Target, an antitoxin Xre/MbcA/ParS toxin-binding domain-containing protein from an unclassified Phenylobacterium: MAGLEASILRQSDMLSGDGFGQLAGLGPAELDRRRLAREVLAFEVGPDCIRAPMWQVAADRSLLPGLPRLFELLGDDPWAVYLFLTTPHPDFGWGAPLESLRRGITAPVLAAAEGLEPNK

Starting binder, a 122-residue nanobody (VHH): QVQLQESGGGLVQAGGSLRLSCAASGTTYRFIARGWYRQAPGKERELVASISSTGNTEYADSVKGRFTISRDNAKNTVYLQMNSLKPEDTAVYYCAVNSIGGPGSGGNYSYWGQGTQVTVSS

Predicted structure:
């Protein structure tokens, strides 16, 4: 996973904390609050240094719906959330669940994430 | 990584039944889809049946009504019940899974079994 994660973090859509905040209209304090509340998907790459994918911000500056629940379903693991959202899934016509979530189609995305957990 | 072990193949007369099993083992069980593919000599590998993380199934037209895919998540196992077998069903049957973050995560299945021979005699 480390090689894949490093490759992903180098992609042009991985914004710095400052860059993401400017895109989303969030000051540093509000970005931190939303990140801790799992309303923003971000990766810690050093002390006080994050990367956040820009695709979670819509044209009207809104964020992805349902993200806190996705974190709960996927073990509070940002990499599991990222990989789930970007991996083609048959329930979405082999498109990524991310595209449905960006359109506000939340319940089927959460159901698909719940289906990934081991039986219990 | 994920390892897949198929079982249940063999020789059967036309009209007969077989049940294939595919047990998955490894460090991660975050499967988005599991399926069965088959490859007859001189032909391309083709989808037979798949089941998604939510239980949605898909079947090749040639097997609809005769084959049933199912799963037992507690055993981390997927099954293919094959009824009313025809000589045209003769092939090597492969179990495949697609997981988040696995190799081939661009929409193709990430992990494949070694295959099990199914032979249907006329």
């Amino acid at each position: 996973m480390a090689g894949l994660e490093a490759s992903i973090l180098r992609q042009s859509d991985m914004l710095s904390g400052d860059g993401f905040g400017q895109l989303a209209g969030l000051g540093p304090a509000e970005l931190d609050r939303r990140r801790l509340a799992r309303e923003v998907l971000a990766f810690e790459v050093g002390p006080d240094c994050i990367r956040a994918p820009m695709w979670q911000v819509a044209a009207d500056r809104s964020l992805l719906p349902g993200l806190p629940r996705l974190f709960e379903l996927l073990g509070d693991d940002p990499w599991a959330v990222y990989l789930f959202l970007t991996t083609p899934h048959p329930d979405f016509g082999w498109g990524a669940p991310l595209e449905s979530l960006r359109r506000g189609i939340t319940a089927p995305v959460l159901a698909a994430a719940e289906g990934l957990e081991p039986n219990k | 990584q994920v390892q897949l072990q198929e079982s249940g193949g063999g020789l059967v007369q036309a009209g007969g039944s077989l049940r294939l099993s595919c047990a998955a083992s490894g460090t991660t069980y975050r499967f988005i889809a599991r399926g069965w593919y088959r490859q007859a000599p001189g032909k391309e590998r083709e989808l037979v049946a798949s089941i998604s993380s939510t239980g949605n199934t898909e079947y090749a037209d040639s097997v609809k009504g005769r084959f049933t895919i199912s799963r037992d998540n507690a055993k981390n196992t997927v099954y293919l019940q094959m009824n009313s077998l025809k000589p045209e069903d003769t092939a090597v049957y492969y179990c495949a899974v697609n997981s988040i973050g696995g190799p081939g995560s661009g929409g193709n299945y990430s992990y494949w079994g070694q295959g099990t021979q199914v032979t249907v005699s006329s």

The site combined a largely hydrophobic helical surface of the target, including L83, F84, A112 and L116, with the loop running from T87 to W94. In the starting model, the binder's CDR1 lay against target L74, H89, P90 and L116. CDR2 hydrogen-bonded to H89, D91 and the backbone of A112, while CDR3 rested on A80, L83 and F84. Residues are numbered sequentially along each chain, not by an antibody scheme.

All structures and outcomes here are computed predictions that no experiment has verified. Each mutant was made from, and compared with, the baseline, meaning the best design up to that point.

## Mutant 1: Y109W

When Y109W was introduced into CDR3, predicted binding to the target improved. The tyrosine had only grazed target W94, whereas the tryptophan packed against it, and binder S105 came to rest on W94 too. The larger ring system probably offered more surface to the target's aromatic side chain. This mutant became the baseline.

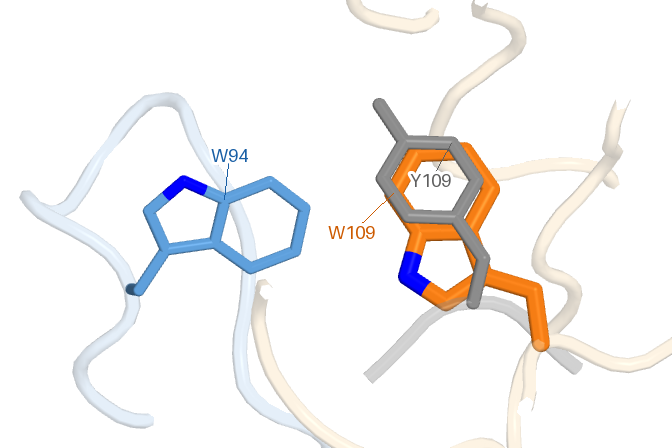
Y109W beside target W94, with the old side chain in gray, the new one in orange and target residues in blue. These views use one predicted model apiece and draw its polar contacts as dashes; the discussion ignores those that don't recur across predictions.

## Mutant 2: S52R+G101V

In the S52R+G101V mutant, the predicted interaction was greatly weakened, and the binder could not be placed reliably. In the baseline, CDR2's S52 had touched target P90 and hydrogen-bonded to D91, while the backbone of CDR3's G101 bonded to T87. Arginine might complement D91 in charge yet be too long for a serine's place, but neither substitution was tested alone. Both were discarded.

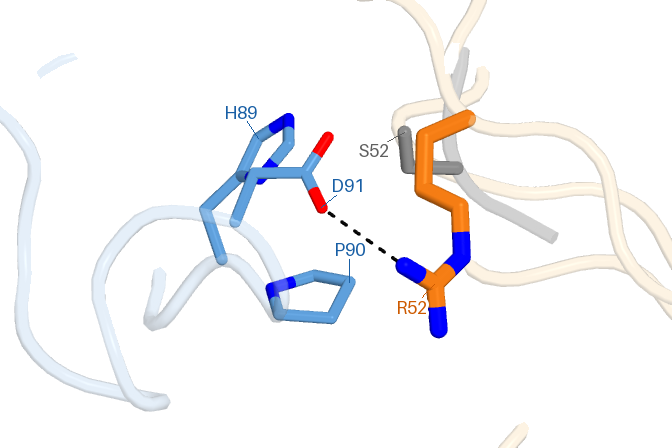
S52R with target H89, P90 and D91.

## Mutant 3: G104V

The binder with G104V in CDR3 was a weaker predicted hit than the baseline and was dropped. The glycine had brushed target P88 and W94, but the valine made no lasting contact. Binder S105 lost its packing on W94 while N108 gained some, suggesting that the loop had rearranged unprofitably.

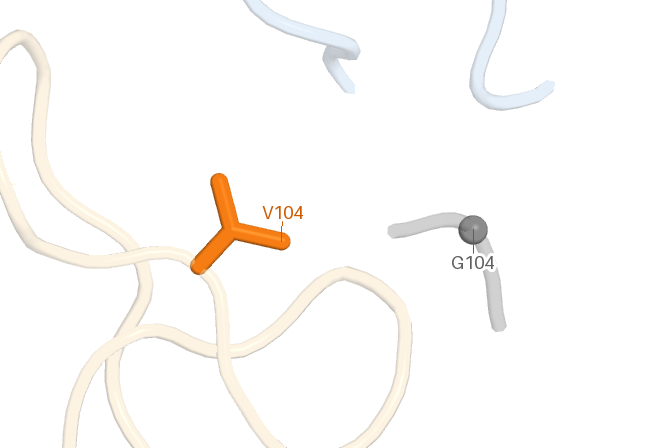
G104V, with the old binder laid onto the new pose and no target residue near enough to draw.

## Mutant 4: I32L+I100K

If I32L+I100K were made, binding would probably be severely compromised. No dependable binding position emerged, and the pair was set aside. CDR1's I32 had packed against target H89 and L116, and CDR3's I100 against A80, L83 and F84. One substitution reshaped a hydrophobic contact and the other added a charge to one, so this mutant could not separate their effects.

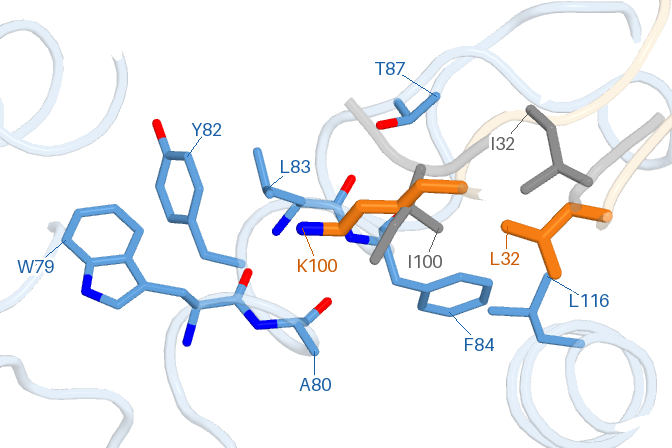
I32L+I100K laid onto the earlier design's pose, with target residues including A80, L83, F84 and L116.

## Mutant 5: I100K

With I100K alone in place, the binder was predicted to underperform the baseline by a wide margin, again without a trustworthy placement. The lysine was thus enough to cause a loss like the previous one. Target A80, L83 and F84 offer nothing to compensate a charge stripped of water, which likely explains why they suited isoleucine better. I100 was retained.

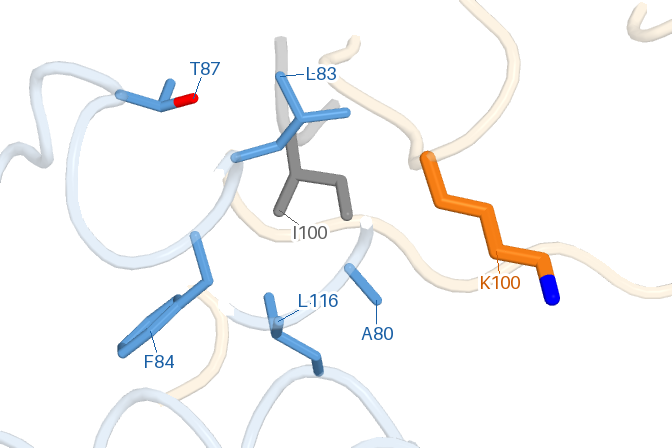
I100K laid onto the earlier design's pose, with target A80, L83, F84, T87 and L116.

## Mutant 6: I32L+S53L

When I32L+S53L was introduced, predicted binding fell sharply, and neither substitution was kept. The binder docked differently, and L32 had no stable contact in place of the isoleucine's with target H89 and L116. In CDR2, S53 had sat against target G115 and L116, whereas L53 lay on F84, H89 and L116. These new contacts evidently did not make up for the original arrangement.

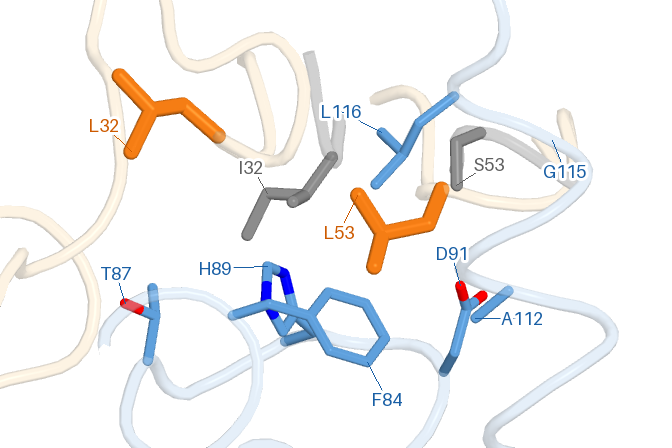
I32L+S53L with target residues including F84, H89, G115 and L116.

## Mutant 7: G104S

In the G104S mutant, the modelled interaction was weakened, so the glycine stayed. Like valine, serine gave up the light contact with target P88 and W94, and binder S105 again came away from W94. Since a small polar side chain and a hydrophobic one both did harm, this stretch of CDR3 probably relied on glycine's backbone freedom.

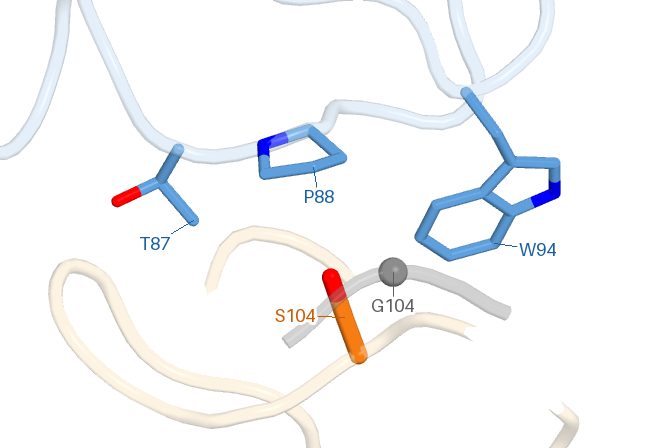
G104S with target T87, P88 and W94.

## Mutant 8: N56Y+S99K

The binder with N56Y+S99K was a predicted hit comparable to the baseline, which it did not replace. In CDR2, position 56 traded a hydrogen bond to target D91 for packing on P90. In CDR3, K99 only skimmed target T87, as the serine had. Binder R30 also exchanged packing on target L116 for a hydrogen bond between their backbones. Gains and losses may have cancelled.

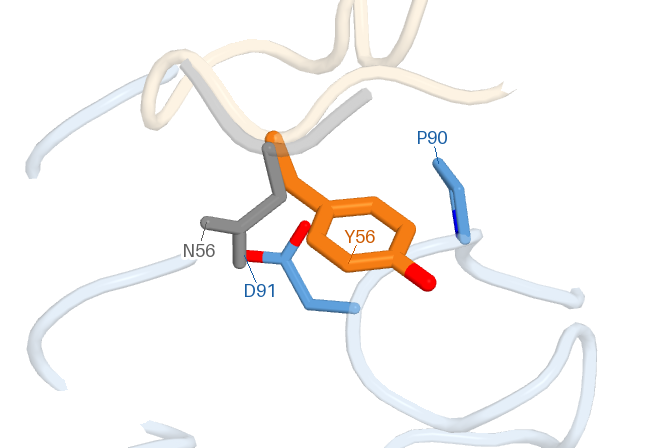
N56Y with target P90 and D91.

## Mutant 9: S53L

If S53L were made alone, binding would probably suffer badly. The model found no convincing placement, and the substitution was dropped. It was therefore damaging even without I32L. The serine had nestled against target G115 and L116, and because glycine has no side chain, this meant a close approach to the helix itself. Leucine was probably too bulky there.

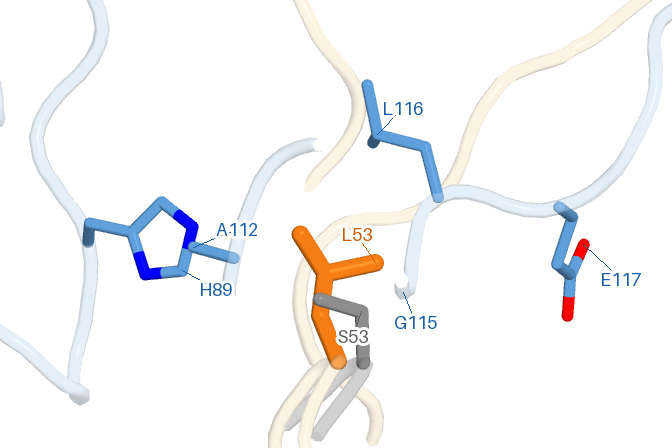
S53L with target residues including H89, A112, G115 and L116.

## Mutant 10: W109L

With W109L in place, the binder underperformed the baseline in the prediction. Leucine did not maintain the tryptophan's contact with target W94, and binder S105 lost its own. Together with the earlier tyrosine, this suggested that the position needed a broad ring system and that hydrophobicity alone was insufficient. W109 was kept.

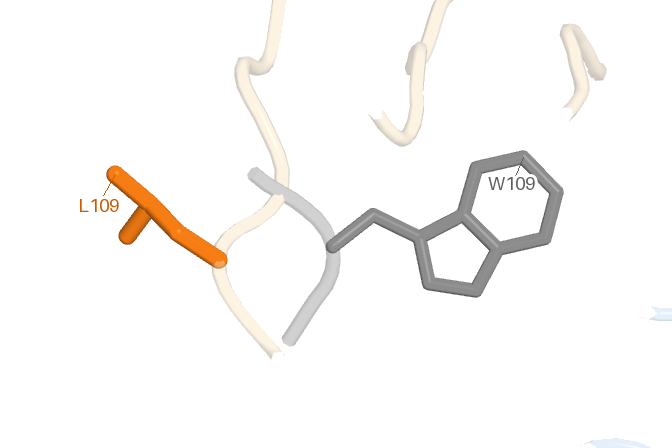
W109L, with the old binder laid onto the new pose and no target residue within drawing range.

## Mutant 11: S53K

When S53K was introduced, predicted binding was drastically weakened, and the binder's position became uncertain. Lysine and leucine differ in charge, but both are much larger than serine. Crowding against target G115 and L116 was therefore the simplest shared explanation, and S53 remained.

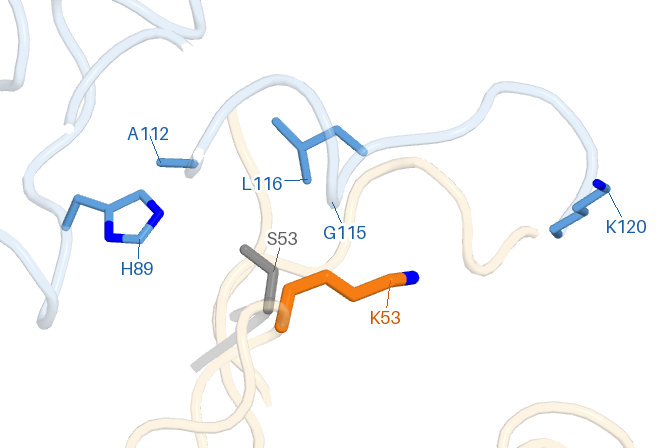
S53K with target residues including H89, A112, G115 and L116.

## Mutant 12: I32N+N98I

In the I32N+N98I mutant, the predicted interaction was strengthened. In CDR1, N32 kept the contact with target H89, gave up L116 and hydrogen-bonded to the backbone of T87 and P88. In CDR3, I98 packed on target W94, which the asparagine had scarcely reached.

The binder shifted, bringing its A33 onto W94 as well. Binder S105 left W94, I100 left target A80, and R30 lost a hydrogen bond to the backbone of target L74. An amide facing loop backbone and a hydrocarbon facing an aromatic ring both made chemical sense, but neither could be credited separately. The pair was carried into the new baseline.

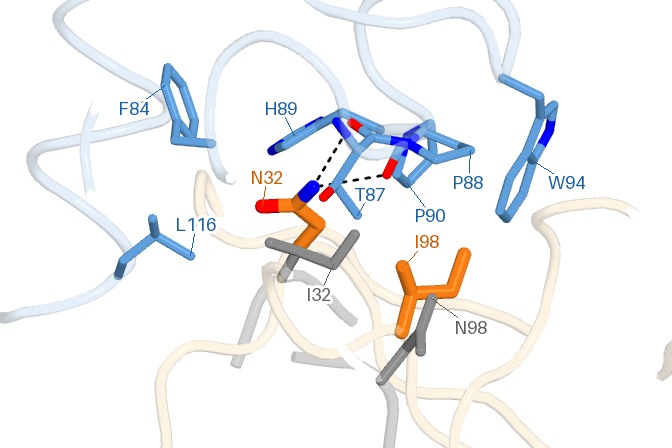
I32N+N98I with target residues including T87, P88, H89 and W94.

## Mutant 13: Y29L

The binder with Y29L in CDR1 was a weaker predicted hit and was not retained. The tyrosine had only brushed target L116, and the leucine lightly touched target L4 and L83 in a different docking arrangement. Such faint contacts did not explain the loss, though the tyrosine may have supported CDR1's shape.

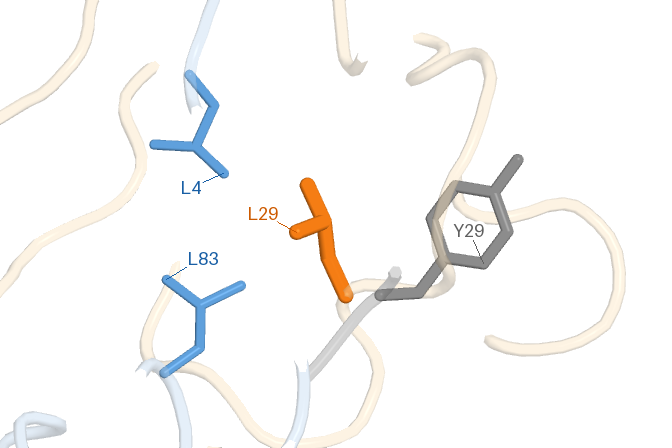
Y29L with target L4 and L83, the old binder laid onto the new pose.

## Mutant 14: I100L

If I100L were made, binding would probably be heavily compromised. In this baseline, I100 packed on target F84 and L116, but leucine held no consistent contact. The binder shifted, and its framework residue N73 came off target P118. Leucine matches isoleucine in size and hydrophobicity but branches farther from the backbone, so shape apparently mattered here as well as the absence of charge. I100 stayed.

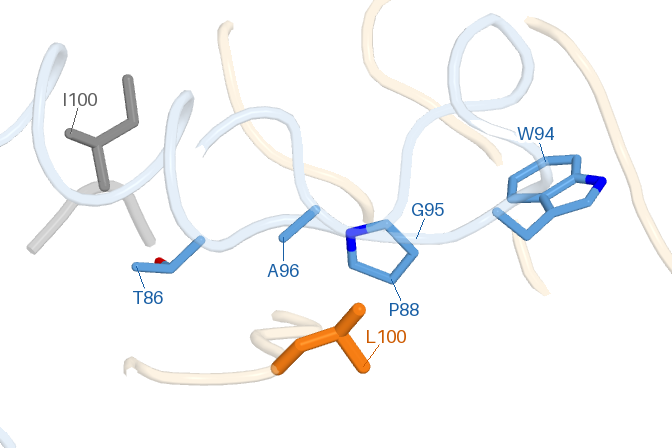
I100L with target residues including T86, P88 and W94, the old binder laid onto the new pose.

## Mutant 15: G101T

With G101T in CDR3, the binder was predicted to outperform the baseline, and the substitution was kept. The glycine had grazed target L4, L83 and T87, while the threonine made no persistent contact. Binder R30, however, gained packing on target L74. The position's own contacts did not explain the improvement, which may have come from a steadier loop. The similarly shaped valine had been tried only alongside S52R, so it offered no clean comparison.

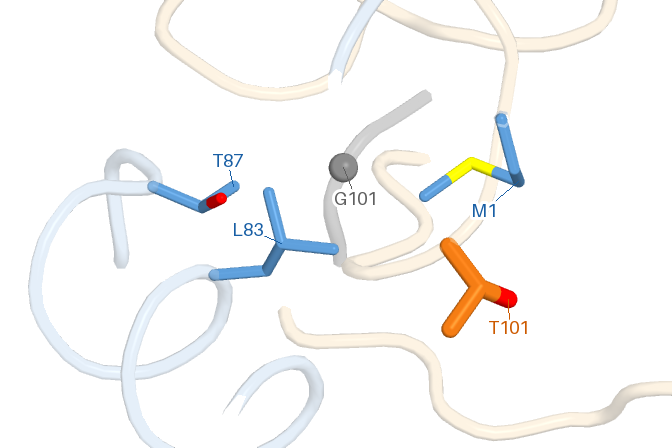
G101T with target M1, L83 and T87.

## The resulting design

The best design carried I32N+N98I+G101T+Y109W. It had a confidently modelled interface and was predicted to bind far better than the starting nanobody.

Final sequence: QVQLQESGGGLVQAGGSLRLSCAASGTTYRFNARGWYRQAPGKERELVASISSTGNTEYADSVKGRFTISRDNAKNTVYLQMNSLKPEDTAVYYCAVISITGPGSGGNWSYWGQGTQVTVSS

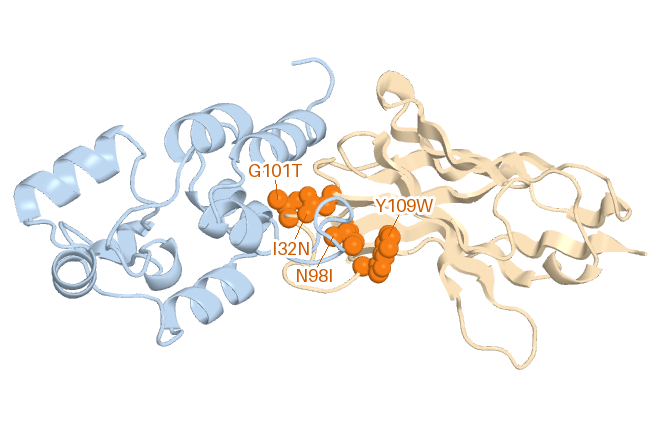
The whole final complex, with the target in pale blue, the binder in pale orange and side chains that differ from the start as orange spheres.

## What the target wants

The predictions favored nonpolar packing around target W94, supplied by tryptophan at binder position 109 and, as part of a pair, isoleucine at 98. Its partner, asparagine at 32, bonded to the backbone of target T87 and P88. Target L83 and F84 were best served by isoleucine at 100, with threonine beside it at 101.

In CDR2, the favored design kept small polar side chains. Binder S52, T54 and N56 hydrogen-bonded to target D91, although N56 appeared replaceable. Binder S53 bonded to target H89 and the backbone of A112 while fitting against G115 and L116. In CDR1, R30 packed on target L74 and L116 and formed a salt bridge with E117, though it was never varied.

The predictions argued against bulk at binder position 53, lysine or even leucine at 100, replacing G104, and leucine at 29 or 109. They favored preserving the close fit of S53 and I100 while building up contact with target W94.